# Mutations at the interface between a nanobody and a GreA/GreB C-terminal domain-containing protein

The target was the transcription elongation factor GreA/GreB C-terminal domain-containing protein from *Falsihalocynthiibacter arcticus*.

Target sequence: MALRVSIILLYRRCRFFSGKFVVAFGAEVDVMAEDDTRRTFRIVGEDEADPAHGLIAPYSPLGDALLSAELGSIVEWRKPAGTVDLVIVAIRFP

Starting nanobody, numbered sequentially along the chain: QVQLVESGGGLVQAGGSLRLSCAASGSVSSIDSYGWYRQAPGKQRELVAAIDYEGNPLYADSVKGRFTLSRDNAKNTVYLQMNSLKPEDTAVYYCNVISKRQYWGQGTQVTVSS

Here is the predicted structure of the unmutated complex.
């Protein structure tokens, strides 16, 4: 609990790091899979998480993979059926 | 394959303006985002601005309020309007597109004299 909160606060402070724009808490993120599937996720608090509607907790496998990833980079999403590579194609801070 | 042609760079006095253009050709239907990056001598390449397929822009803090990024989807072209230029804006500016991978232009020099 306390460790998770501290990690979230650290990610909130790093929206723009070393001349790079990165996924941070509260960001809306568009990703592209190799099969041309485009998905939109938003990094939200644990109590607001709803993976079926793209609302992802920071500590989840997908949330952890997305946080601090820079625009244009590739991240791995570990799913039960296997690992999927996702390209970060857009980042928004609504 | 996506090819990028940058234009609009040059020499300008501090306080002046320049407009950079980047035209994309090839497999353009797969482009999600355009961006401009810059690299000054001895420094790492840094993001200046990016714009997603819905037209939502994203700017580095150092250029907010001075630079404006826009895209013309009919021409597959992105524009960076740079106003109130400072000597620290001197760099090679690179156009970037993101689809299933990143594509980069050759770069265009912007030099701001004091």
């Amino acid at each position: 609990m306390a460790l998770r909160v501290s990690i979230i606060l650290l990610y909130r402070r790093c929206r723009f790091f070393s001349g790079k724009f990165v996924v941070a808490f509260g960001a809306e993120v568009d990703v592209m899979a190799e099969d041309d599937t485009r998905r939109t996720f938003r990094i939200v608090g644990e109590d607001e998480a709803d993976p079926a509607h793209g609302l992802i907790a920071p500590y989840s496998p997908l949330g952890d993979a997305l946080l601090s990833a820079e625009l244009g980079s590739i991240v791995e999403w570990r799913k039960p059926a296997g690992t999927v590579d996702l390209v970060i194609v857009a980042i928004r801070f609504p | 394959q996506v090819q990028l042609v940058e234009s609009g760079g040059g020499l300008v006095q501090a306080g002046g303006s320049l407009r950079l253009s980047c035209a994309a050709s090839g497999s353009v239907s797969s482009i999600d985002s355009y961006g401009w990056y810059r690299q000054a001598p001895g420094k790492q390449r840094e993001l200046v601005a990016a714009i997603d397929y819905e037209g939502n822009p994203l700017y580095a803090d150092s250029v907010k309020g001075r630079f404006t990024l826009s895209r013309d989807n009919a021409k597959n072209t992105v524009y960076l309007q740079m106003n109130s230029l400072k000597p620290e804006d001197t760099a090679v500016y690179y156009c970037n597109v993101i689809s299933k991978r990143q594509y980069w232009g050759q770069g265009t020099q912007v030099t701001v004299s004091s």

Binding was never measured for any of these designs; the structures and effects described here were all computed by a structure prediction model.

## CDR2 beside Phe21, Arg38 and Arg92

The first candidate carried the mutation Leu58 to Lys, made in the starting design, which served as the first incumbent. Leu58 lay at the end of CDR2, where its side chain rested against the target's Phe21. The Lys58 variant was predicted to show far weaker binding than the incumbent, which was retained. The model found no reliable placement for it, so no new contacts can be described. A likely reason is that lysine put a positive charge where leucine had offered a greasy surface to an aromatic ring.

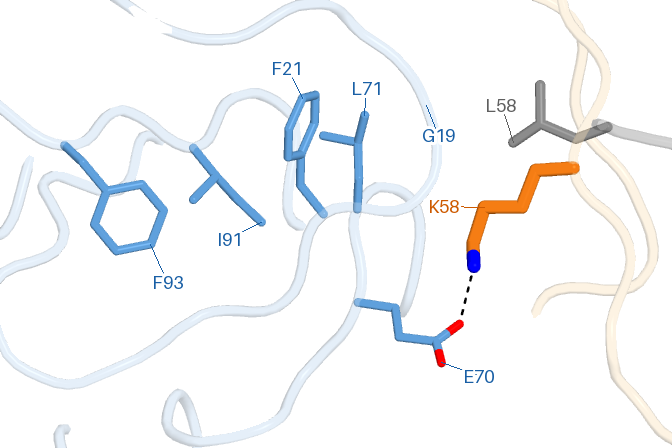
Close-up of Leu58 to Lys, with the old side chain in gray, the new one in orange and target residues including Phe21, Leu71 and Ile91 in blue. These views use one predicted model apiece and draw its polar contacts as dashes; the description keeps to bonds found in a majority of the models.

The next candidate combined two CDR2 mutations, Asp52 to Ser and Tyr53 to Arg. In the incumbent, Asp52 formed a salt bridge with the target's Arg92, and Tyr53 packed against the target's Arg38. The double change seemed, by prediction, to hurt badly, and the incumbent stood. Its binding pose could not be modelled with confidence. The pair removed a negative charge and added a positive one near two target arginines, which probably made the electrostatics less favorable, although the two contributions cannot be separated.

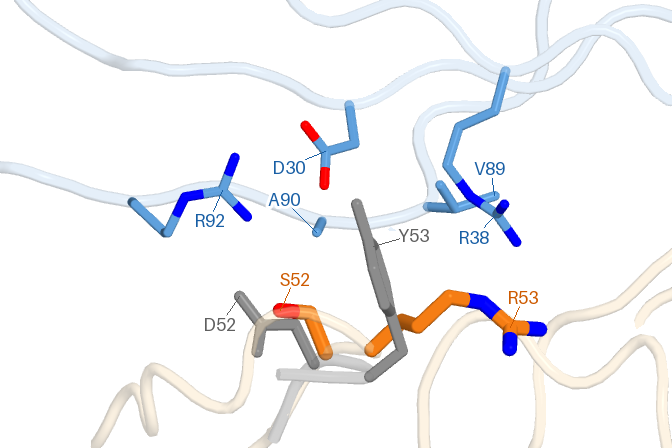
Close-up of Asp52 to Ser and Tyr53 to Arg, the variant laid onto the earlier design's pose, with target residues including Asp30, Arg38 and Arg92.

## CDR1 and the neighboring tip of CDR3

In CDR1, the mutation was Asp32 to Trp. Asp32 had made a salt bridge with the target's Arg38 and had also touched the target's Val89. In silico, the Trp32 variant's affinity was about on par with that of the incumbent, which was kept. The tryptophan packed against the target's Met32, Arg38 and Val89. The broader aromatic contact may have roughly compensated for the lost charge pair.

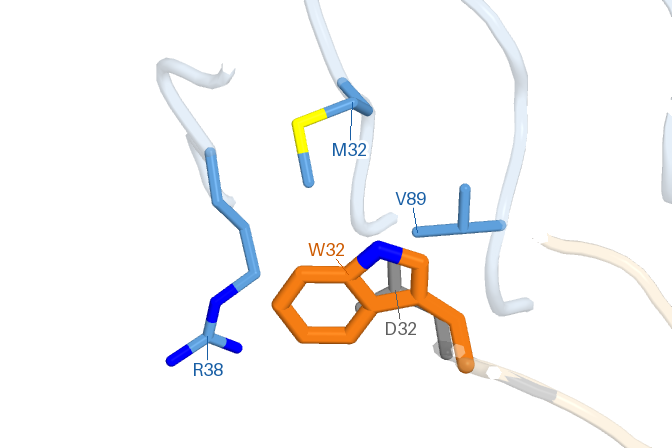
Close-up of Asp32 to Trp, with Met32, Arg38 and Val89 of the target.

In CDR3, the following candidate carried Ser99 to Asp. Ser99 sat at the margin of the interface, only just reaching the target's Met32, Val87 and Val89. The Asp99 variant was predicted to show much weaker binding than the incumbent, which was left unchanged. No dependable pose emerged. Placing a negative charge near these hydrophobic side chains may have been unfavorable, but the slight contacts of Ser99 do not account for so large an effect.

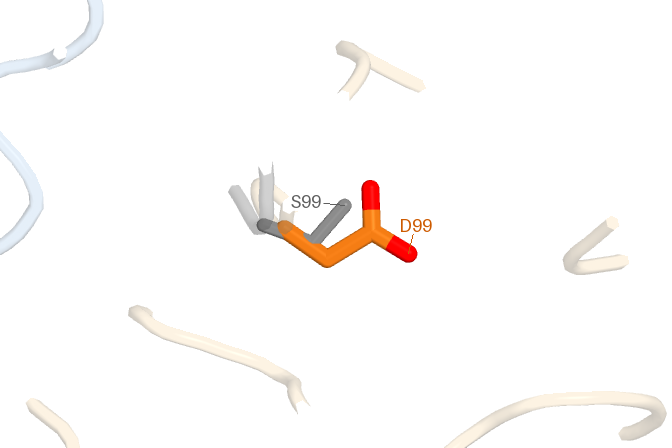
Close-up of Ser99 to Asp, the variant laid onto the earlier design's pose, with no target residue near enough to be drawn.

Back in CDR1, the mutation was Ser33 to Asn. The side chain of Ser33 hydrogen-bonded to the backbone of the target's Val89. The change seemed to help in the model, and the Asn33 design became the new incumbent. Asn33 made the same kind of hydrogen bond to the same backbone. Because that contact was unchanged in kind, it does not explain the gain; the larger polar side chain may simply have filled the site better.

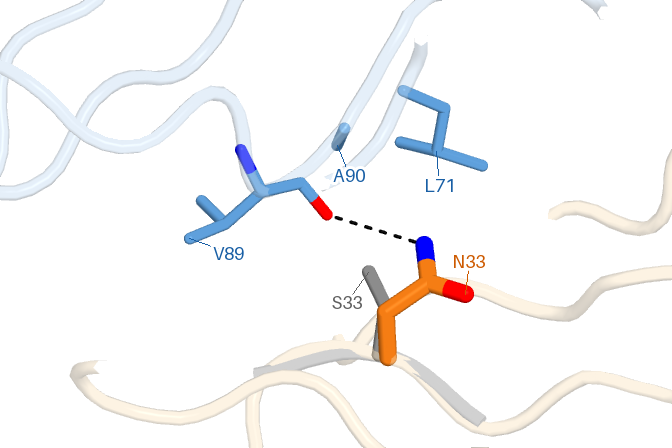
Close-up of Ser33 to Asn, with Leu71, Val89 and Ala90 of the target.

## The end of CDR2 and the middle of CDR3

Position 58 was changed again, this time from Leu58 to Pro. Leu58 still packed against the target's Phe21. In silico, the Pro58 variant's affinity improved over that of the incumbent, and the mutation was carried forward. Pro58 kept the contact with Phe21. Elsewhere, the binder's Glu54 now packed on the target's Arg92 and its Lys100 on the target's Asp36, while Tyr53 no longer packed on Arg38. Proline is both nonpolar and rigid, so it may have preserved the greasy contact while steadying the loop.

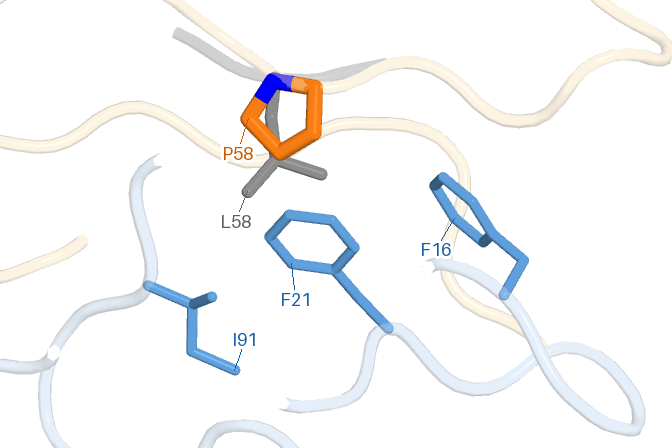
Close-up of Leu58 to Pro, with Phe16, Phe21 and Ile91 of the target.

The next candidate carried Ser99 to Tyr in CDR3. Ser99 remained peripheral, grazing the target's Met32 and Val89. The Tyr99 variant was predicted to show far weaker binding than the incumbent, which stayed in place. The modelled complex was too uncertain for its contacts to be read. Tyrosine is much bulkier than serine and may have been hard to accommodate in this background, though the contacts themselves do not establish this.

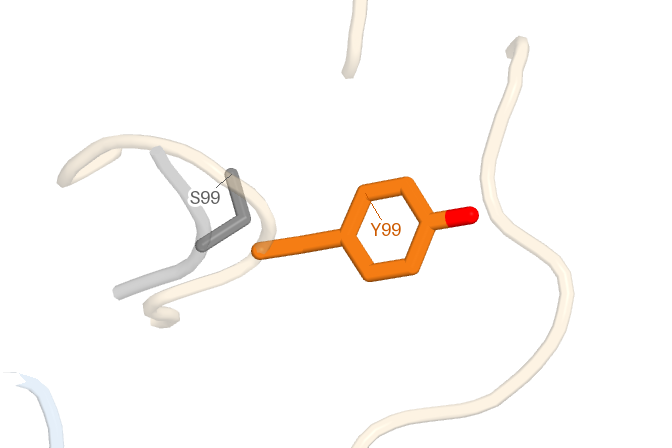
Close-up of Ser99 to Tyr, the variant laid onto the earlier design's pose, with no target residue near enough to be drawn.

One position earlier in CDR3, the mutation was Ile98 to Asp. Ile98 packed against the target's Leu71, Gly72 and Val89. The change seemed to be strongly harmful according to the prediction, and the incumbent was retained. The model could not settle on a binding pose. A charged side chain would be expected to fit poorly in this largely nonpolar setting.

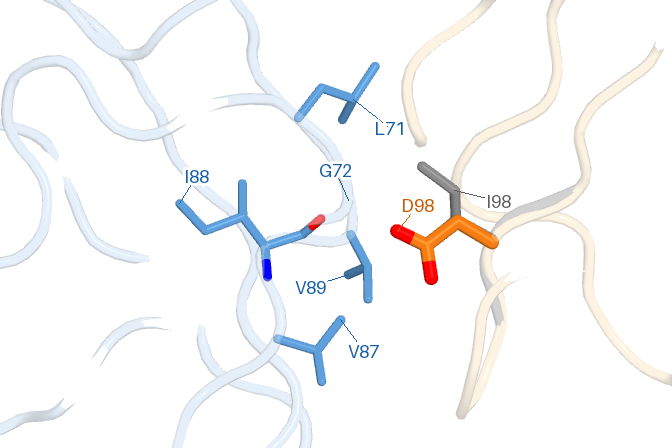
Close-up of Ile98 to Asp, the variant laid onto the earlier design's pose, with target residues including Leu71, Gly72 and Val89.

## CDR1 along Leu71, Arg38 and Val89

The mutation Asn33 to Val was then made in CDR1. In the incumbent, Asn33 packed against the target's Leu71; when first introduced, it had also hydrogen-bonded to the backbone of Val89. In silico, the Val33 variant's affinity declined sharply relative to the incumbent, which was kept. No trustworthy pose was obtained. Valine cannot form a hydrogen bond through its side chain, and this lost ability is a plausible cause.

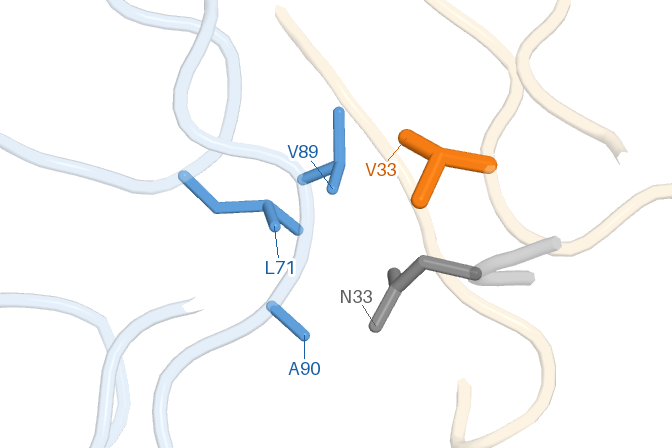
Close-up of Asn33 to Val, with Leu71, Val89 and Ala90 of the target.

Two mutations came together in the next candidate: Asp32 to Tyr in CDR1 and Pro57 to Ala in CDR2. In this incumbent, neither Asp32 nor Pro57 held a steady contact with the target. The double variant was predicted to show stronger binding than the incumbent, and it took over that role. Tyr32 packed against the target's Met32, Arg38 and Val89, whereas Ala57 still made no steady contact. The binder's Tyr53 also gained hydrogen bonds to the target's Asp30 and Arg38 and packed on Asp30. The new aromatic contact is a likely contributor, but the gain belongs to the pair, since neither mutation was made alone.

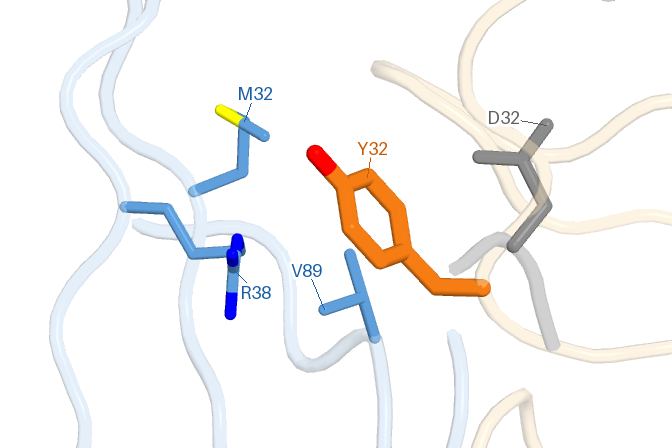
Close-up of Asp32 to Tyr, with Met32, Arg38 and Val89 of the target.

The tyrosine was then replaced in turn, by Tyr32 to Phe. Tyr32 had packed against the target's Met32, Arg38 and Val89. The change seemed to do almost nothing in the model, and the incumbent stayed. Phe32 packed on the same three residues, although the binder's Tyr53 lost its hydrogen bond to Arg38. The two side chains differ only by a hydroxyl group, so the aromatic ring probably accounted for most of the contribution at this position.

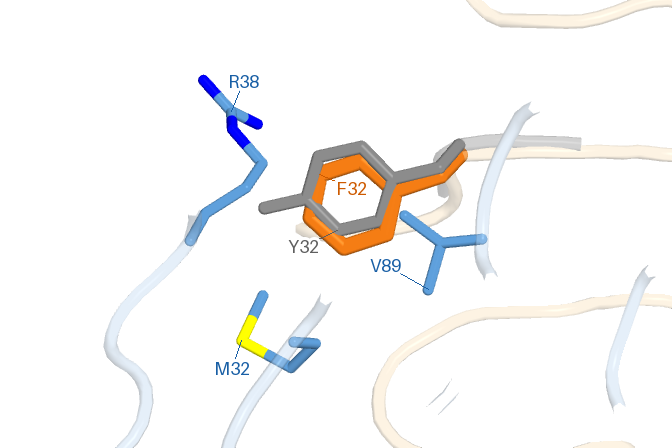
Close-up of Tyr32 to Phe, with Met32, Arg38 and Val89 of the target.

## CDR3 at Gly72 and CDR2 at Glu28 and Arg92

Ile98 to Met followed in CDR3. Ile98 packed against the target's Leu71, Gly72 and Val89. In silico, the Met98 variant's affinity fell far below that of the incumbent, which was retained. The binder took up a different pose, in which Met98 packed on the target's Gly72, Ile74 and Val87. Methionine is hydrophobic too, but it is longer and more flexible, and this difference in shape may have disfavored the original arrangement.

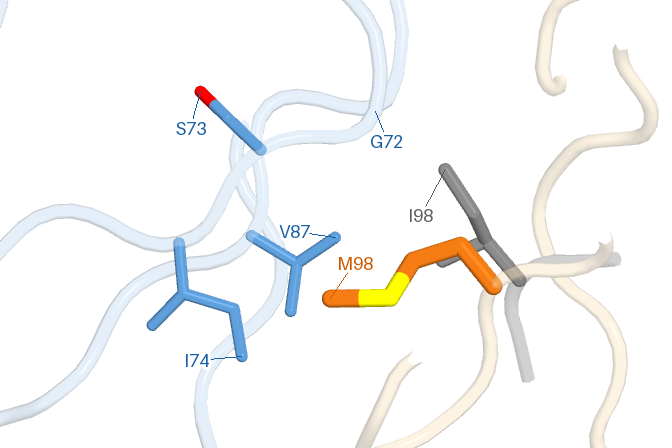
Close-up of Ile98 to Met, the old binder laid onto the new pose, with Gly72, Ser73, Ile74 and Val87 of the target.

The following candidate paired Glu54 to Arg in CDR2 with Ser99 to Tyr in CDR3. Glu54 formed a salt bridge with the target's Arg92 but lay close to the like-charged Glu28; Ser99 only brushed the target's Val89. The double variant was predicted to show binding about on par with the incumbent, which was kept. Arg54 formed a salt bridge with Glu28 and packed on Arg92 despite their like charges, while Tyr99 made only slight contact with Met32. One favorable charge pair had probably been exchanged for another, though the effects of the two mutations remain unseparated.

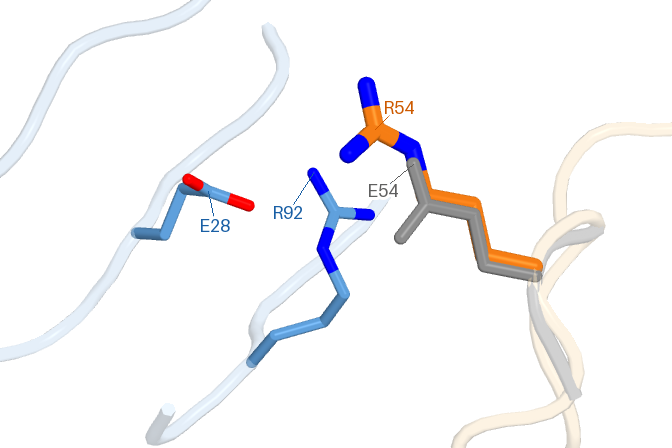
Close-up of Glu54 to Arg, with Glu28 and Arg92 of the target.

Next came Ala50 to Gly in CDR2 together with Ile98 to Ala in CDR3. Ala50 had only marginal contact with the target's Leu71, whereas Ile98 packed on Leu71, Gly72 and Val89. The combination seemed, in the prediction, to hurt severely, and the incumbent remained. The pose shifted: Gly50 came slightly into contact with the target's Phe21, and Ala98 retained packing only on Gly72. The binder's Tyr32 moved off Arg38 toward Asp36 and Val87, and Asn33 exchanged its hydrogen bond to the Val89 backbone for one to the Ile88 backbone. Alanine was probably too small to replace the contacts of isoleucine, but the share due to Gly50 is unknown.

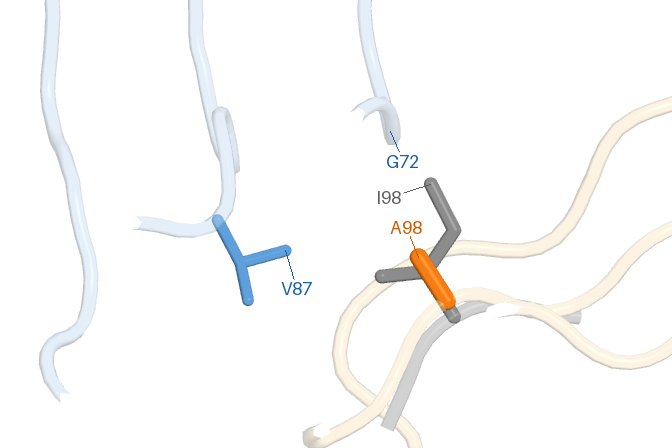
Close-up of Ile98 to Ala, the old binder laid onto the new pose, with Gly72 and Val87 of the target.

## CDR1 and CDR3 around Val89

The next candidate combined Tyr32 to Phe in CDR1 with Ile98 to Leu in CDR3. Tyr32 packed on the target's Met32, Arg38 and Val89, and Ile98 on Leu71, Gly72 and Val89. In silico, the double variant's affinity was far lower than that of the incumbent, which was not replaced. Its pose remained unresolved. Since Phe32 alone had been predicted to be nearly neutral, suspicion falls on Leu98 or on the combination.

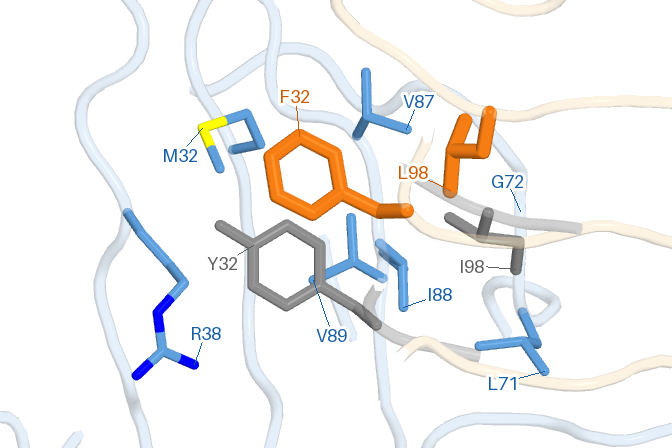
Close-up of Tyr32 to Phe and Ile98 to Leu, with target residues including Met32, Arg38, Leu71, Gly72 and Val89.

Tyr32 to Ala was then made on its own. The incumbent's Tyr32 still packed against the target's Met32, Arg38 and Val89. The Ala32 variant was predicted to show much weaker binding than the incumbent, which was retained. The model gave no secure placement from which new contacts could be taken. Alanine lacks the aromatic ring, and the loss of that large surface is the likely reason.

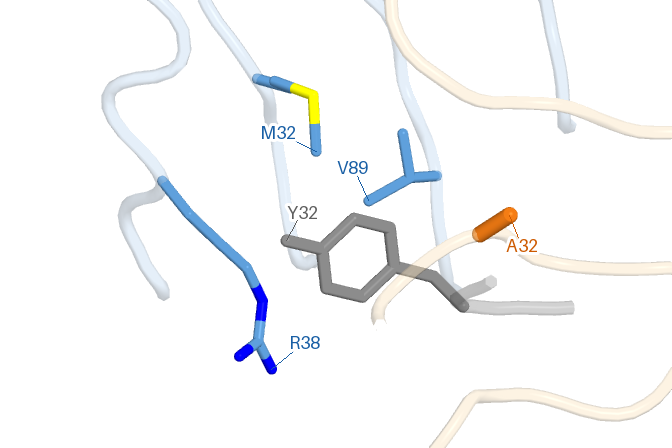
Close-up of Tyr32 to Ala, with Met32, Arg38 and Val89 of the target.

Ile98 to Leu was also made without a second mutation. Ile98 packed on the target's Leu71, Gly72 and Val89. The change alone seemed strongly harmful in the model, and the incumbent was kept. The pose shifted, with Leu98 packing on Gly72 and Val87. The binder's Tyr32 lost Arg38 but gained Asp36 and Val87, Asn33 moved from Leu71 to Val89, and Glu46 lost its contact with Gly19. Leucine matches isoleucine in size but branches at a different point, so side-chain shape probably mattered here.

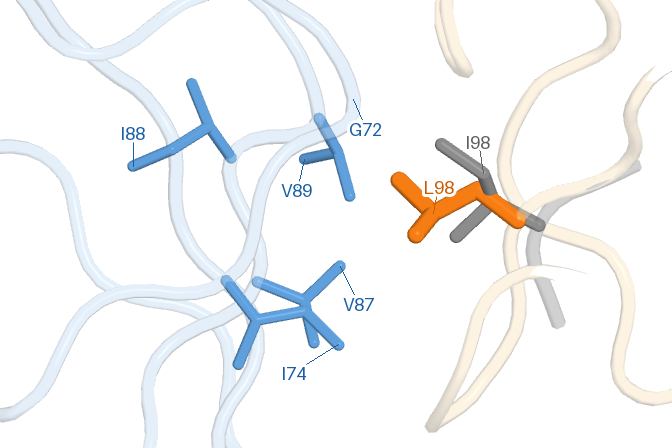
Close-up of Ile98 to Leu, the old binder laid onto the new pose, with target residues including Gly72, Val87 and Val89.

The last incumbent was therefore the best design overall. It differed from the starting nanobody by Asp32 to Tyr, Ser33 to Asn, Pro57 to Ala and Leu58 to Pro, and was predicted to bind far better.

Final design: QVQLVESGGGLVQAGGSLRLSCAASGSVSSIYNYGWYRQAPGKQRELVAAIDYEGNAPYADSVKGRFTLSRDNAKNTVYLQMNSLKPEDTAVYYCNVISKRQYWGQGTQVTVSS

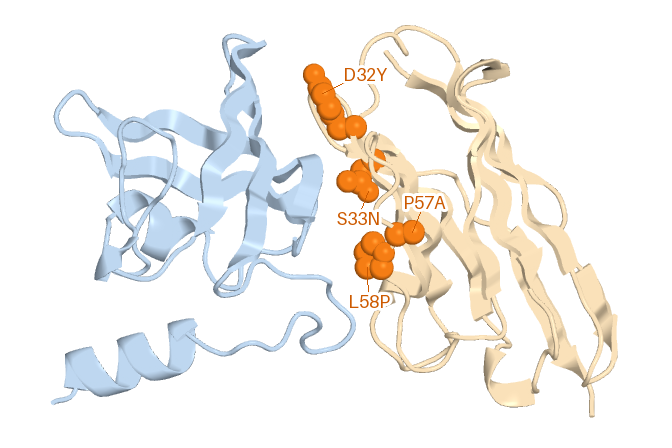
The whole final complex, with the target in pale blue, the binder in pale orange and the side chains that differ from the start shown as orange spheres.

## What this target wants from a binder

The predictions favored a compact nonpolar center surrounded by polar and charged contacts. At binder position 98, facing the target's Leu71, Gly72 and Val89, isoleucine was preferred: Asp, Met and Leu each fared far worse alone, as did Ala alongside Gly50. Hydrophobicity by itself was evidently not enough.

Position 32 favored an aromatic side chain against Met32, Arg38 and Val89. Tyr and Phe were nearly equivalent and Ala was poor, while Trp had only matched Asp in the starting design. Position 33 favored a polar side chain able to hydrogen-bond to the target's backbone, with Asn above Ser and Val disfavored.

At position 58, a nonpolar residue suited Phe21, with Pro preferred to Leu and Lys best avoided. Near Arg92, the models support keeping Asp52 and Tyr53, although these were changed only together. Position 54 appeared to accept either charge, since Glu could pair with Arg92 and Arg with Glu28, but Arg was tested only with Tyr99. Serine was the safer choice at position 99: Asp and Tyr each fared far worse alone, yet Tyr was tolerated later beside Arg54. The value of Ala57 remains unresolved.

Glu46, Leu47, Lys100 and Gln102 also contacted the target in the final model but were never varied, so their importance is inferred from contacts alone.